Researcher: Which surface of the target does the binder cover?

Modeller: The target is a BrnT family toxin from Gammaproteobacteria. The 74-residue helical minibinder covers its arginine-rich C-terminal helix, the tail beyond it, and neighbouring strands and acidic loops. All structures and outcomes here are computational predictions about the interface, not measurements.

Researcher: The target sequence is MNITFDPAKDRLNIANHGVSLALAARLEWDLMVCREDDREDYGELRLQCFAPIADQLYCVICIEDDDDYRIISLREATPREVRNYARDRQDW

The starting binder is QPLSEGAQKLQAGVDFLERVADRLPGTGEARALIERAASLIPQDDDESVQEYLKYFLQATRILRRLKAEFEAAQ

This is the structural model for those sequences.
Amino acid sequence: MNITFDPAKDRLNIANHGVSLALAARLEWDLMVCREDDREDYGELRLQCFAPIADQLYCVICIEDDDDYRIISLREATPREVRNYARDRQDW
Amino acid sequence: QPLSEGAQKLQAGVDFLERVADRLPGTGEARALIERAASLIPQDDDESVQEYLKYFLQATRILRRLKAEFEAAQ
Repeated sequence: MNITFDPAKDRLNIANHGVSLALAARLEWDLMVCREDDREDYGELRLQCFAPIADQLYCVICIEDDDDYRIISLREATPREVRNYARDRQDW
Repeated sequence: QPLSEGAQKLQAGVDFLERVADRLPGTGEARALIERAASLIPQDDDESVQEYLKYFLQATRILRRLKAEFEAAQ
């Protein structure tokens, strides 16, 4: 699995959310819950995924190509999103 | 208030641990984490939600390991 990102997007993410897109390499992708992000017509399929690093949940917007992920944005999940994540995990 | 769907998944975790407790070591740690998470369900503030997530994730990681061990022993 490879994580990539545009340096310009990384600078924007730090300005907007205080975290680098490089942090996505630390996500526990095995515990992710994803859905298609169809809020706009992006011209490509984007996923909204929730996955943890240690005990903190993150929201990542990405494009999946085979086993590679191009990261568009990354931020901490909100409390509502944490509740939804815990509800939506299916594989105990 | 009825239990949330997340609370239902915690109960499913307890049910699994009860089924395998006599066959696998280490079920007590996961049970304790589930009990801590369950104690936070009635609380609705942001700090409680983050603490719930911590225990939920720790329990999930242990349960996934125990399920793999149980299946390998079949």

What happens with Gly13→Asn, Leu57→Arg and Arg61→Glu in the binder?

Modeller: That variant ranks far lower, with no reliable placement on the target. In the binder's third helix, Leu57 originally rests against target Pro52, Asp55 and Tyr85, while Arg61 forms salt bridges with target Glu28 and Asp55. Glutamate would probably repel those acids, though its effect isn't isolated.

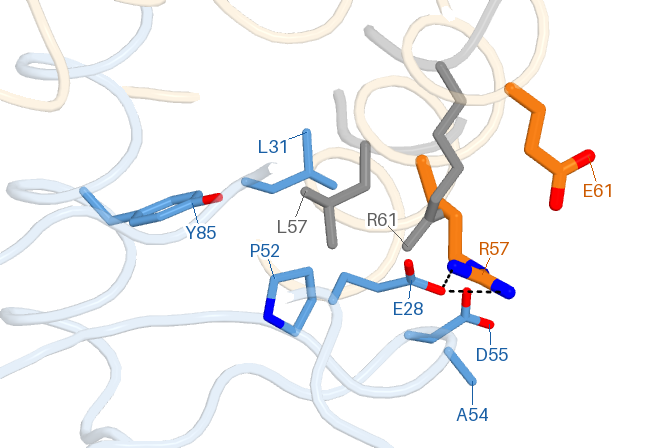
Leu57→Arg and Arg61→Glu near target Glu28, Pro52, Asp55 and Tyr85, with old side chains gray, new ones orange and target residues blue. Dashes in these pictures mark polar contacts in a single prediction; the text counts only contacts that most of the models share.

Researcher: What about Asp44→Glu, Gln58→Phe and Lys67→Tyr?

Modeller: It ranks far below the start, and its position is uncertain. Originally, the binder's loop residue Asp44 pairs with target Arg83, Gln58 grazes target Asp55, and Lys67 lies against target Trp92. Glutamate keeps the charge, so its extra length or the new rings may be at fault.

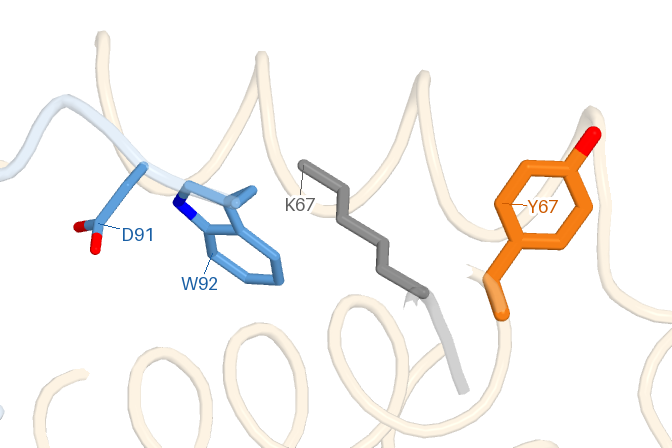
Lys67→Tyr near target Asp91 and Trp92, with the variant laid onto the earlier pose.

Researcher: And Lys9→Glu, Leu57→Arg and Leu63→Lys?

Modeller: Far lower again, without a dependable pose. In the start, Lys9 on the binder's first helix hydrogen-bonds to the backbone of target Arg89. Binder Leu57 and Leu63 meet target Tyr85 and Trp92 respectively, and charged replacements plausibly cover those rings less well.

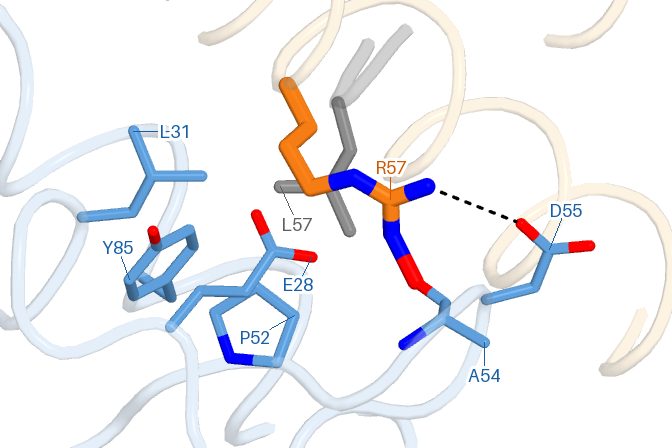
Leu57→Arg beside target Pro52, Asp55 and Tyr85.

Researcher: How do Lys9→Trp, Tyr52→Phe and Lys54→Asp fare?

Modeller: They rank lower than the start. Tryptophan touches target Ala86 but gives up the hydrogen bond to target Arg89. Binder Phe52 keeps tyrosine's contact with target Ala86 and adds Val82. Binder Asp54 puts a negative charge beside target Asp55, a likely penalty.

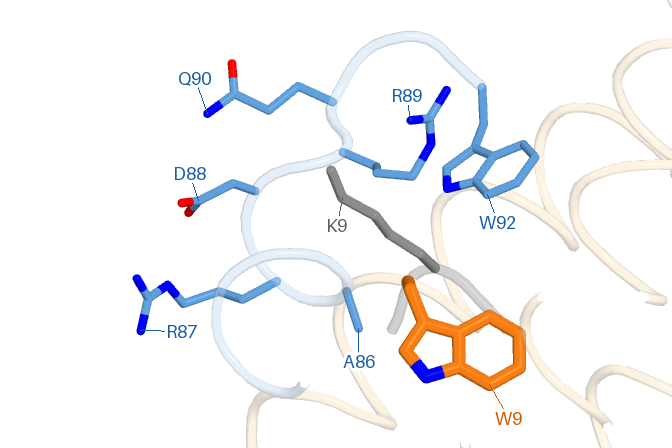
Lys9→Trp near target Ala86, Arg87 and Arg89.

Researcher: What of Phe56→Tyr, Leu57→Val and Thr60→Ile?

Modeller: The variant ranks far lower and cannot be placed with confidence. Binder Phe56 starts among target Ala86, Arg89 and Trp92, with binder Thr60 just reaching the same area. An added hydroxyl, a shorter side chain at 57 or a bulkier one at 60 could each spoil the fit.

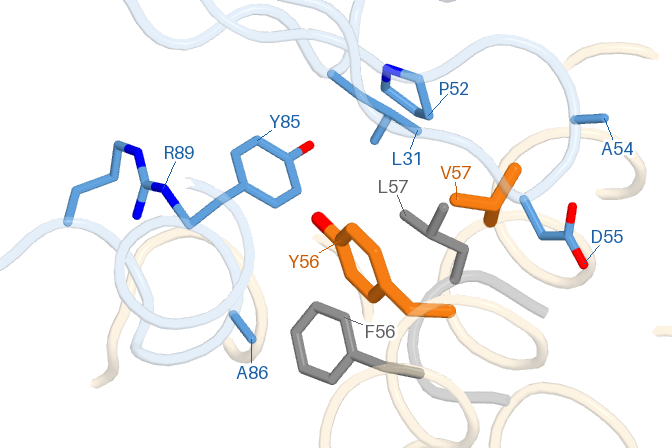
Leu57→Val and Phe56→Tyr near target Pro52, Tyr85, Ala86 and Arg89.

Researcher: And Lys54→Gln, Arg61→Ile and Arg64→Glu?

Modeller: These rank far lower, leaving the pose unresolved. All remove positive charge from the third helix, where Arg61 pairs with target Glu28 and Asp55, and Arg64 with target Asp91. The helix probably becomes a poorer match for these acidic loops.

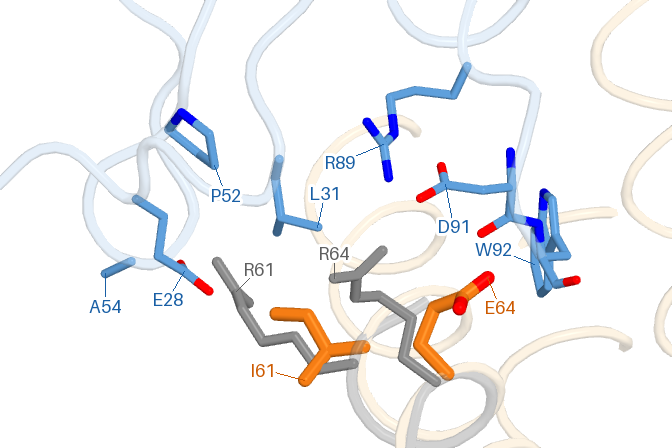
Arg61→Ile and Arg64→Glu near target Glu28, Arg89 and Asp91, with the variant laid onto the earlier pose.

Researcher: What do Phe56→Asp, Leu57→Arg and Leu63→Ala do?

Modeller: They lower the ranking. Binder Asp56 forms a salt bridge with target Arg89, Arg57 pairs with target Glu28 and Asp55, and Ala63 still touches target Trp92. However, the phenyl ring is gone, and binder Arg61 trades its bonds to target Ala54 and Asp55 for Asp30. The new charge pairs apparently don't repay those losses.

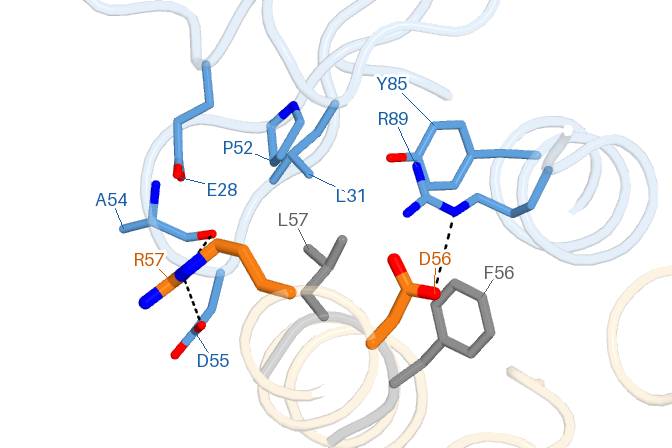
Leu57→Arg and Phe56→Asp near target Glu28, Asp55 and Arg89.

Researcher: How about Gly13→Phe, Leu57→Ala and Arg64→Thr?

Modeller: This ranks far below the start, with no trustworthy placement. Alanine offers target Pro52 and Tyr85 less surface than leucine, and threonine cannot reproduce the salt bridge to target Asp91. Phenylalanine might also crowd target Trp92, which glycine only brushes.

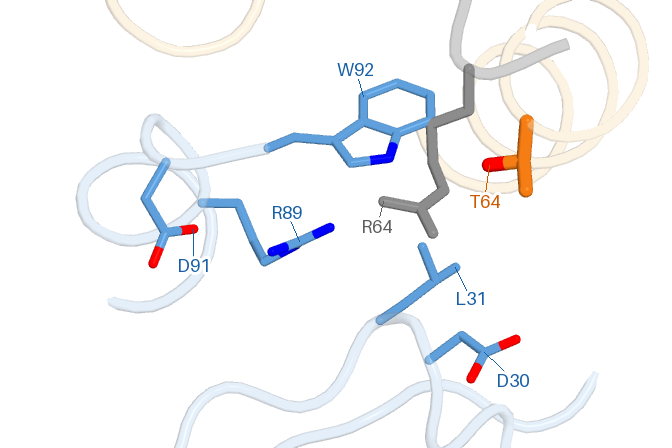
Arg64→Thr near target Leu31, Asp91 and Trp92.

Researcher: And Glu5→Asp, Phe56→Met and Leu63→Ala?

Modeller: That ranks higher and becomes the working design, carrying all three mutations. The binder shifts: its residue 5 moves from target Arg87 to Val33, while its Met56 and Ala63 make no lasting contact. Binder Ser4 gains hydrogen bonds to the target backbone at Asn84 and Tyr85, and binder Ala7 at Tyr85. The gain may come from this rearrangement more than from any one side chain.

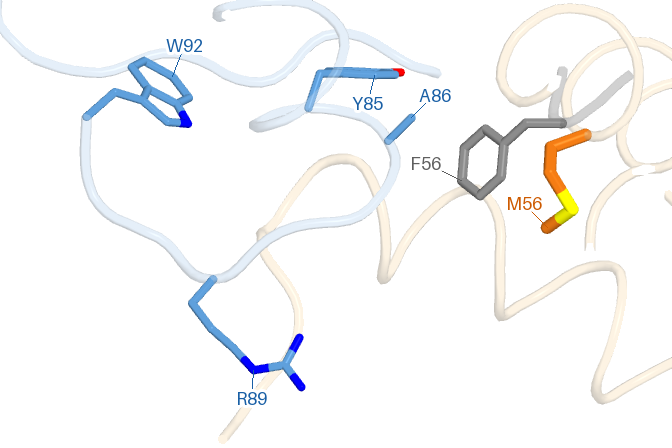
Phe56→Met near target Tyr85, Ala86, Arg89 and Trp92.

Researcher: From there, what about Gln1→Leu, Leu40→Ala and Leu53→Tyr?

Modeller: It ranks far lower. Binder Leu53 sits in a hydrophobic patch formed by the target's Leu57, Val82 and Tyr85. Tyrosine stays there and hydrogen-bonds to the backbone of target Asp55, but binder positions 1 and 40 lose faint contacts, and binder Ile41 and Gln43 lose backbone bonds to target Arg87. The larger ring may disturb the surrounding fit.

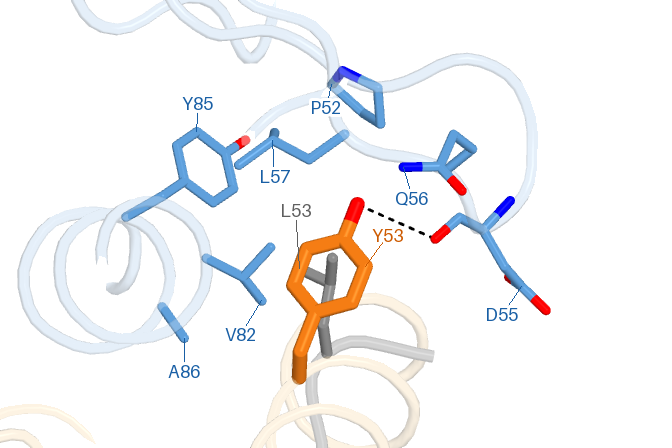
Leu53→Tyr among target Asp55, Leu57, Val82 and Tyr85.

Researcher: What follows from Ser4→His, Asp5→Leu and Lys9→Met?

Modeller: A far lower rank. The pose moves, and serine's bonds to the backbone of target Asn84 and Tyr85 disappear. Binder His4 and Leu5 only skim target Val33, while position 9 slides from target Leu31, Met32 and Val33 to Asp30 and Leu31. The binder's N-terminus seems to lose its hold.

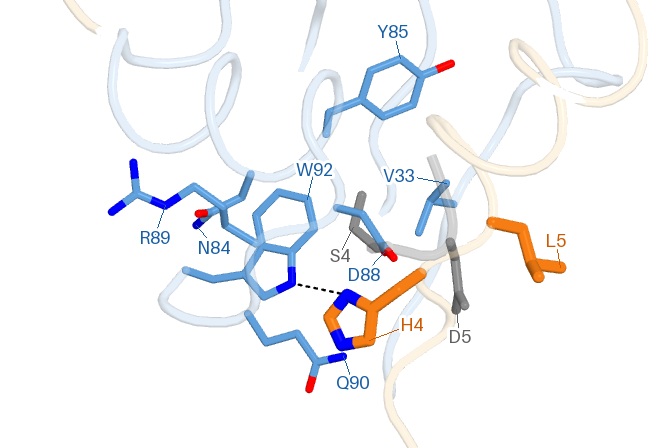
Ser4→His and Asp5→Leu with target Val33, Asn84 and Tyr85.

Researcher: And Leu3→Phe, Ala7→Met and Leu53→Gln?

Modeller: The variant ranks about the same, so the working design stays. In a shifted pose, binder Phe3 has no consistent partner and Met7 loses the backbone bond to target Tyr85. Binder Gln53 remains against target Leu57 and Val82, hydrogen-bonding to target Gln56 and the Leu57 backbone. Those bonds may offset the losses.

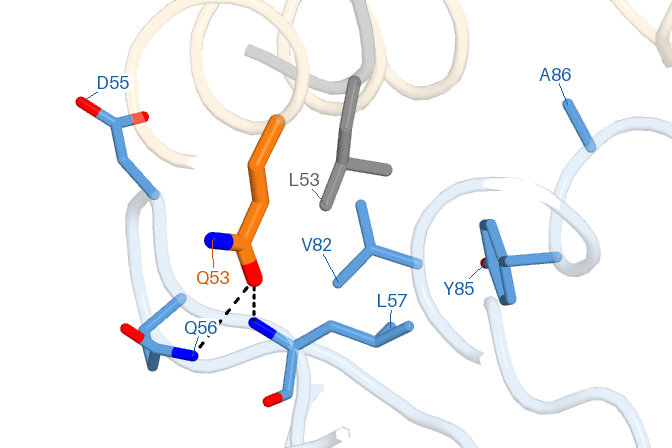
Leu53→Gln beside target Gln56, Leu57 and Val82.

Researcher: How do Leu53→Ala, Lys54→Arg and Arg64→Phe compare?

Modeller: They rank far lower, and no clear pose emerges. Alanine probably underfills the patch around target Val82. Arginine preserves the charge beside target Asp55, but phenylalanine removes the salt bridge that binder Arg64 now makes with target Asp30.

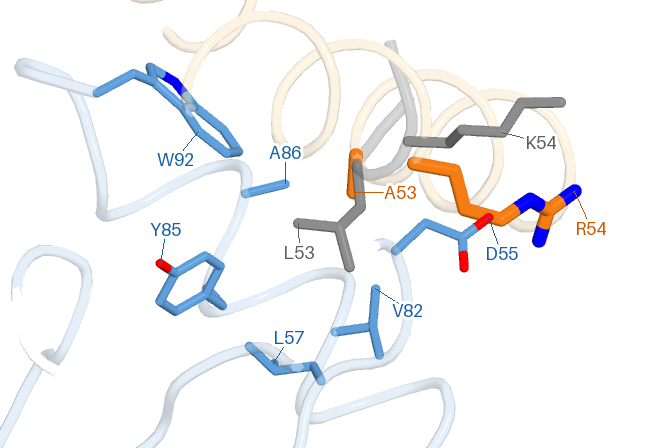
Leu53→Ala and Lys54→Arg near target Asp55, Leu57, Val82 and Tyr85.

Researcher: What about Gln1→Trp, Gln8→Asn and Leu10→Met?

Modeller: This one ranks lower. The binder moves, its Trp1 reaching target Trp29 and Tyr69 and its residue 10 switching from target Ala86 to Tyr85. Position 8 has no stable contact either way. Binder Ser4 loses its hydrogen bonds, which may outweigh the new packing.

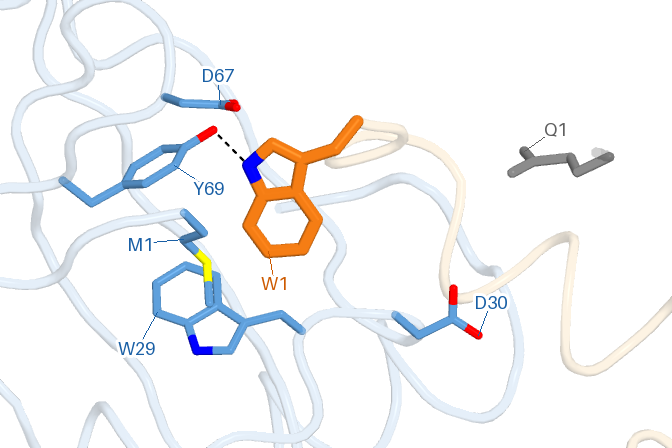
Gln1→Trp near target Trp29 and Tyr69, with the old binder laid onto the new pose.

Researcher: And Tyr52→Phe, Met56→Phe and Arg64→Met?

Modeller: Together they rank far higher, and all enter the working design. The pose shifts again. Binder Phe52 keeps contact with target Ala86, and the restored Phe56 lies against target Tyr85, Ala86 and Arg89, where methionine had no steady partner. Binder Met64 exchanges the salt bridge to target Asp30 for contact with Leu31 and Trp92. Binder Ser4 lets go, while Lys9 hydrogen-bonds to target Asn84. Better hydrophobic coverage is a plausible cause, but no mutation can take sole credit.

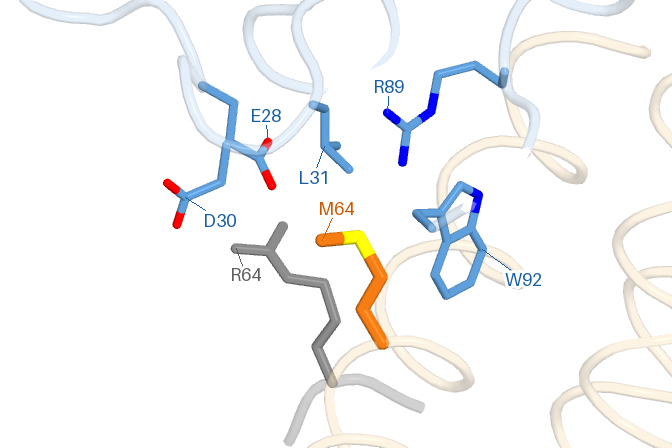
Arg64→Met near target Asp30, Leu31 and Trp92.

Researcher: What happens with Gly6→Leu, Lys9→Ile and Arg61→Tyr?

Modeller: The result ranks far below the working design. Binder Leu6 adds contact along the target helix, but Ile9 loses the hydrogen bond to target Asn84. Binder Tyr61 touches target Leu31, giving up arginine's bonds to target Glu28 and the Ala54 backbone. Extra nonpolar contact seems a poor substitute here.

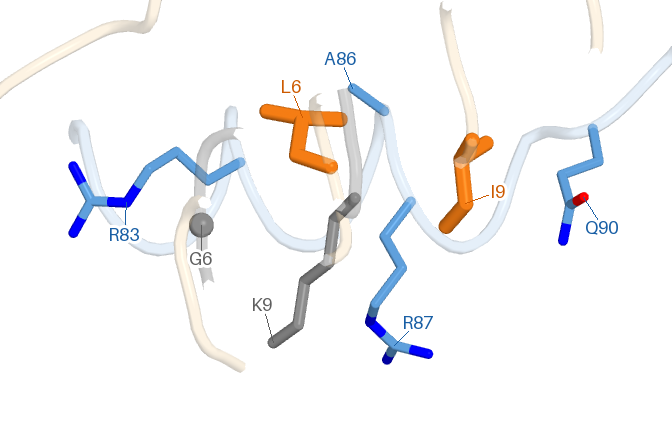
Lys9→Ile and Gly6→Leu near target Arg83, Ala86, Arg87 and Gln90, with the old binder laid onto the new pose.

Researcher: How about Lys9→Arg, Val49→Asp and Leu57→Tyr?

Modeller: That also ranks far lower. Binder Arg9 keeps the bond to target Asn84. Binder Asp49 loses valine's contact with target Val82 and pairs with target Arg83, which loses its salt bridge to binder Asp44. The bulkier Tyr57 reaches target Leu31 and Tyr85 and may displace binder Arg61, whose bond to target Ala54 disappears.

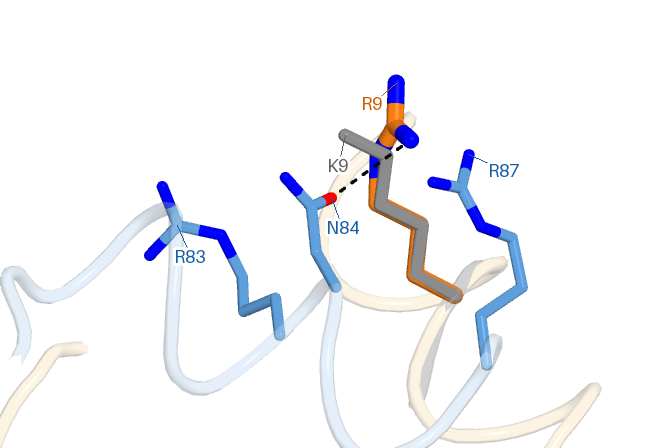
Lys9→Arg beside target Arg83, Asn84 and Arg87.

Researcher: And Leu17→Ala, Lys54→Glu and Leu57→Asn?

Modeller: They rank far lower, with the binder's location in doubt. Alanine shortens a side chain that meets target Trp92, glutamate brings like charge toward target Asp55, and asparagine offers target Pro52 a polar group. Any of these could contribute.

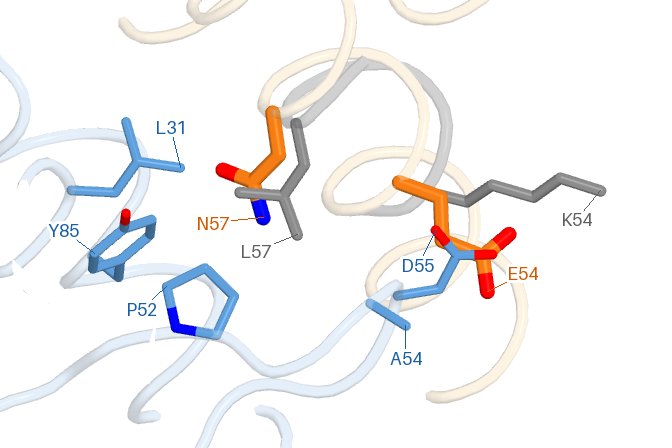
Leu57→Asn and Lys54→Glu near target Pro52 and Asp55, with the variant laid onto the earlier pose.

Researcher: What of Ala12→Leu, Val49→Ile and Ala63→Val?

Modeller: The rank is essentially unchanged, and they are not kept. Binder positions 12 and 63 still touch target Arg87 and Trp92 respectively. Binder Ile49 adds target Pro79 to Val82 and Arg83, while binder Asp46 loses its salt bridge to Arg83. These sites appear to tolerate larger aliphatic groups without a net gain.

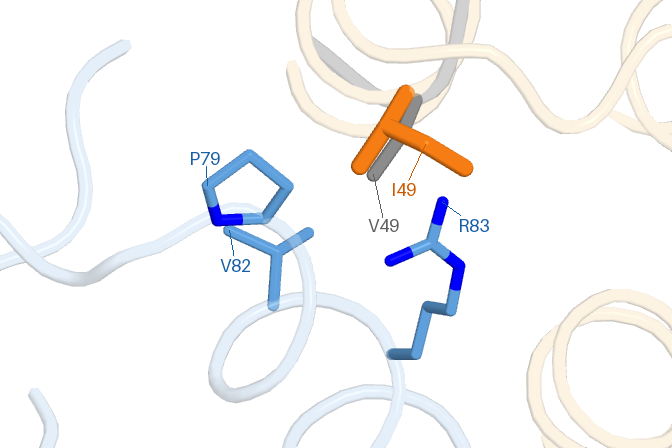
Val49→Ile beside target Pro79, Val82 and Arg83.

Researcher: Which design ranks highest overall?

Modeller: The one carrying Glu5→Asp, Tyr52→Phe, Leu63→Ala and Arg64→Met, with Phe56 restored. It ranks far above the start, and its interface is confidently predicted. Its sequence is QPLSDGAQKLQAGVDFLERVADRLPGTGEARALIERAASLIPQDDDESVQEFLKYFLQATRIAMRLKAEFEAAQ

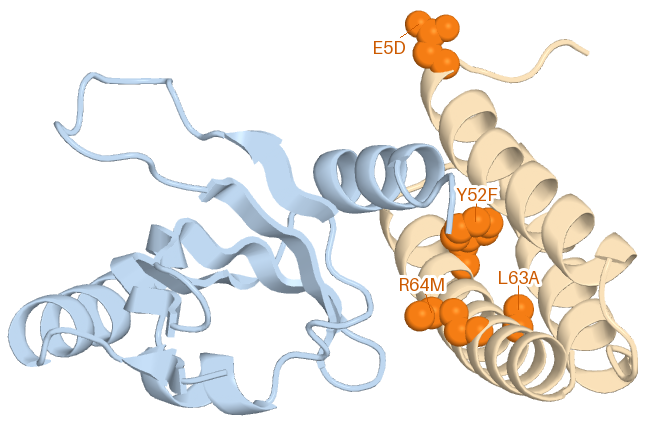
The whole final complex, with the target pale blue, the binder pale orange and side chains that differ from the start as orange spheres.

Researcher: So what does this target want from a binder?

Modeller: The mutations come in groups, so individual preferences are inferred. The predictions favor a largely hydrophobic face on the binder's third helix: valine or isoleucine at 49 against target Val82, phenylalanines at 52 and 56 around target Ala86, and leucine at 57 against target Pro52. Binder position 53 suits leucine, although a hydrogen-bonded glutamine appears tolerated. Target Trp92 is covered by binder Phe16, Leu17 and Val20 from the first helix and Thr60, Ala63, Met64 and Lys67 from the third.

Around that face, the predictions favor polar partners: binder Arg61 for target Glu28 and the Ala54 backbone, Lys54 beside target Asp55, Asp44 and Asp46 for target Arg83, and Lys9 for target Asn84. They argue against acids at binder positions 54 and 61, against alanine or tyrosine at 53, and against replacing the binder's Leu57, since every variant that does so ranks lower. They also disfavor adding a salt bridge at the cost of existing packing and hydrogen bonds.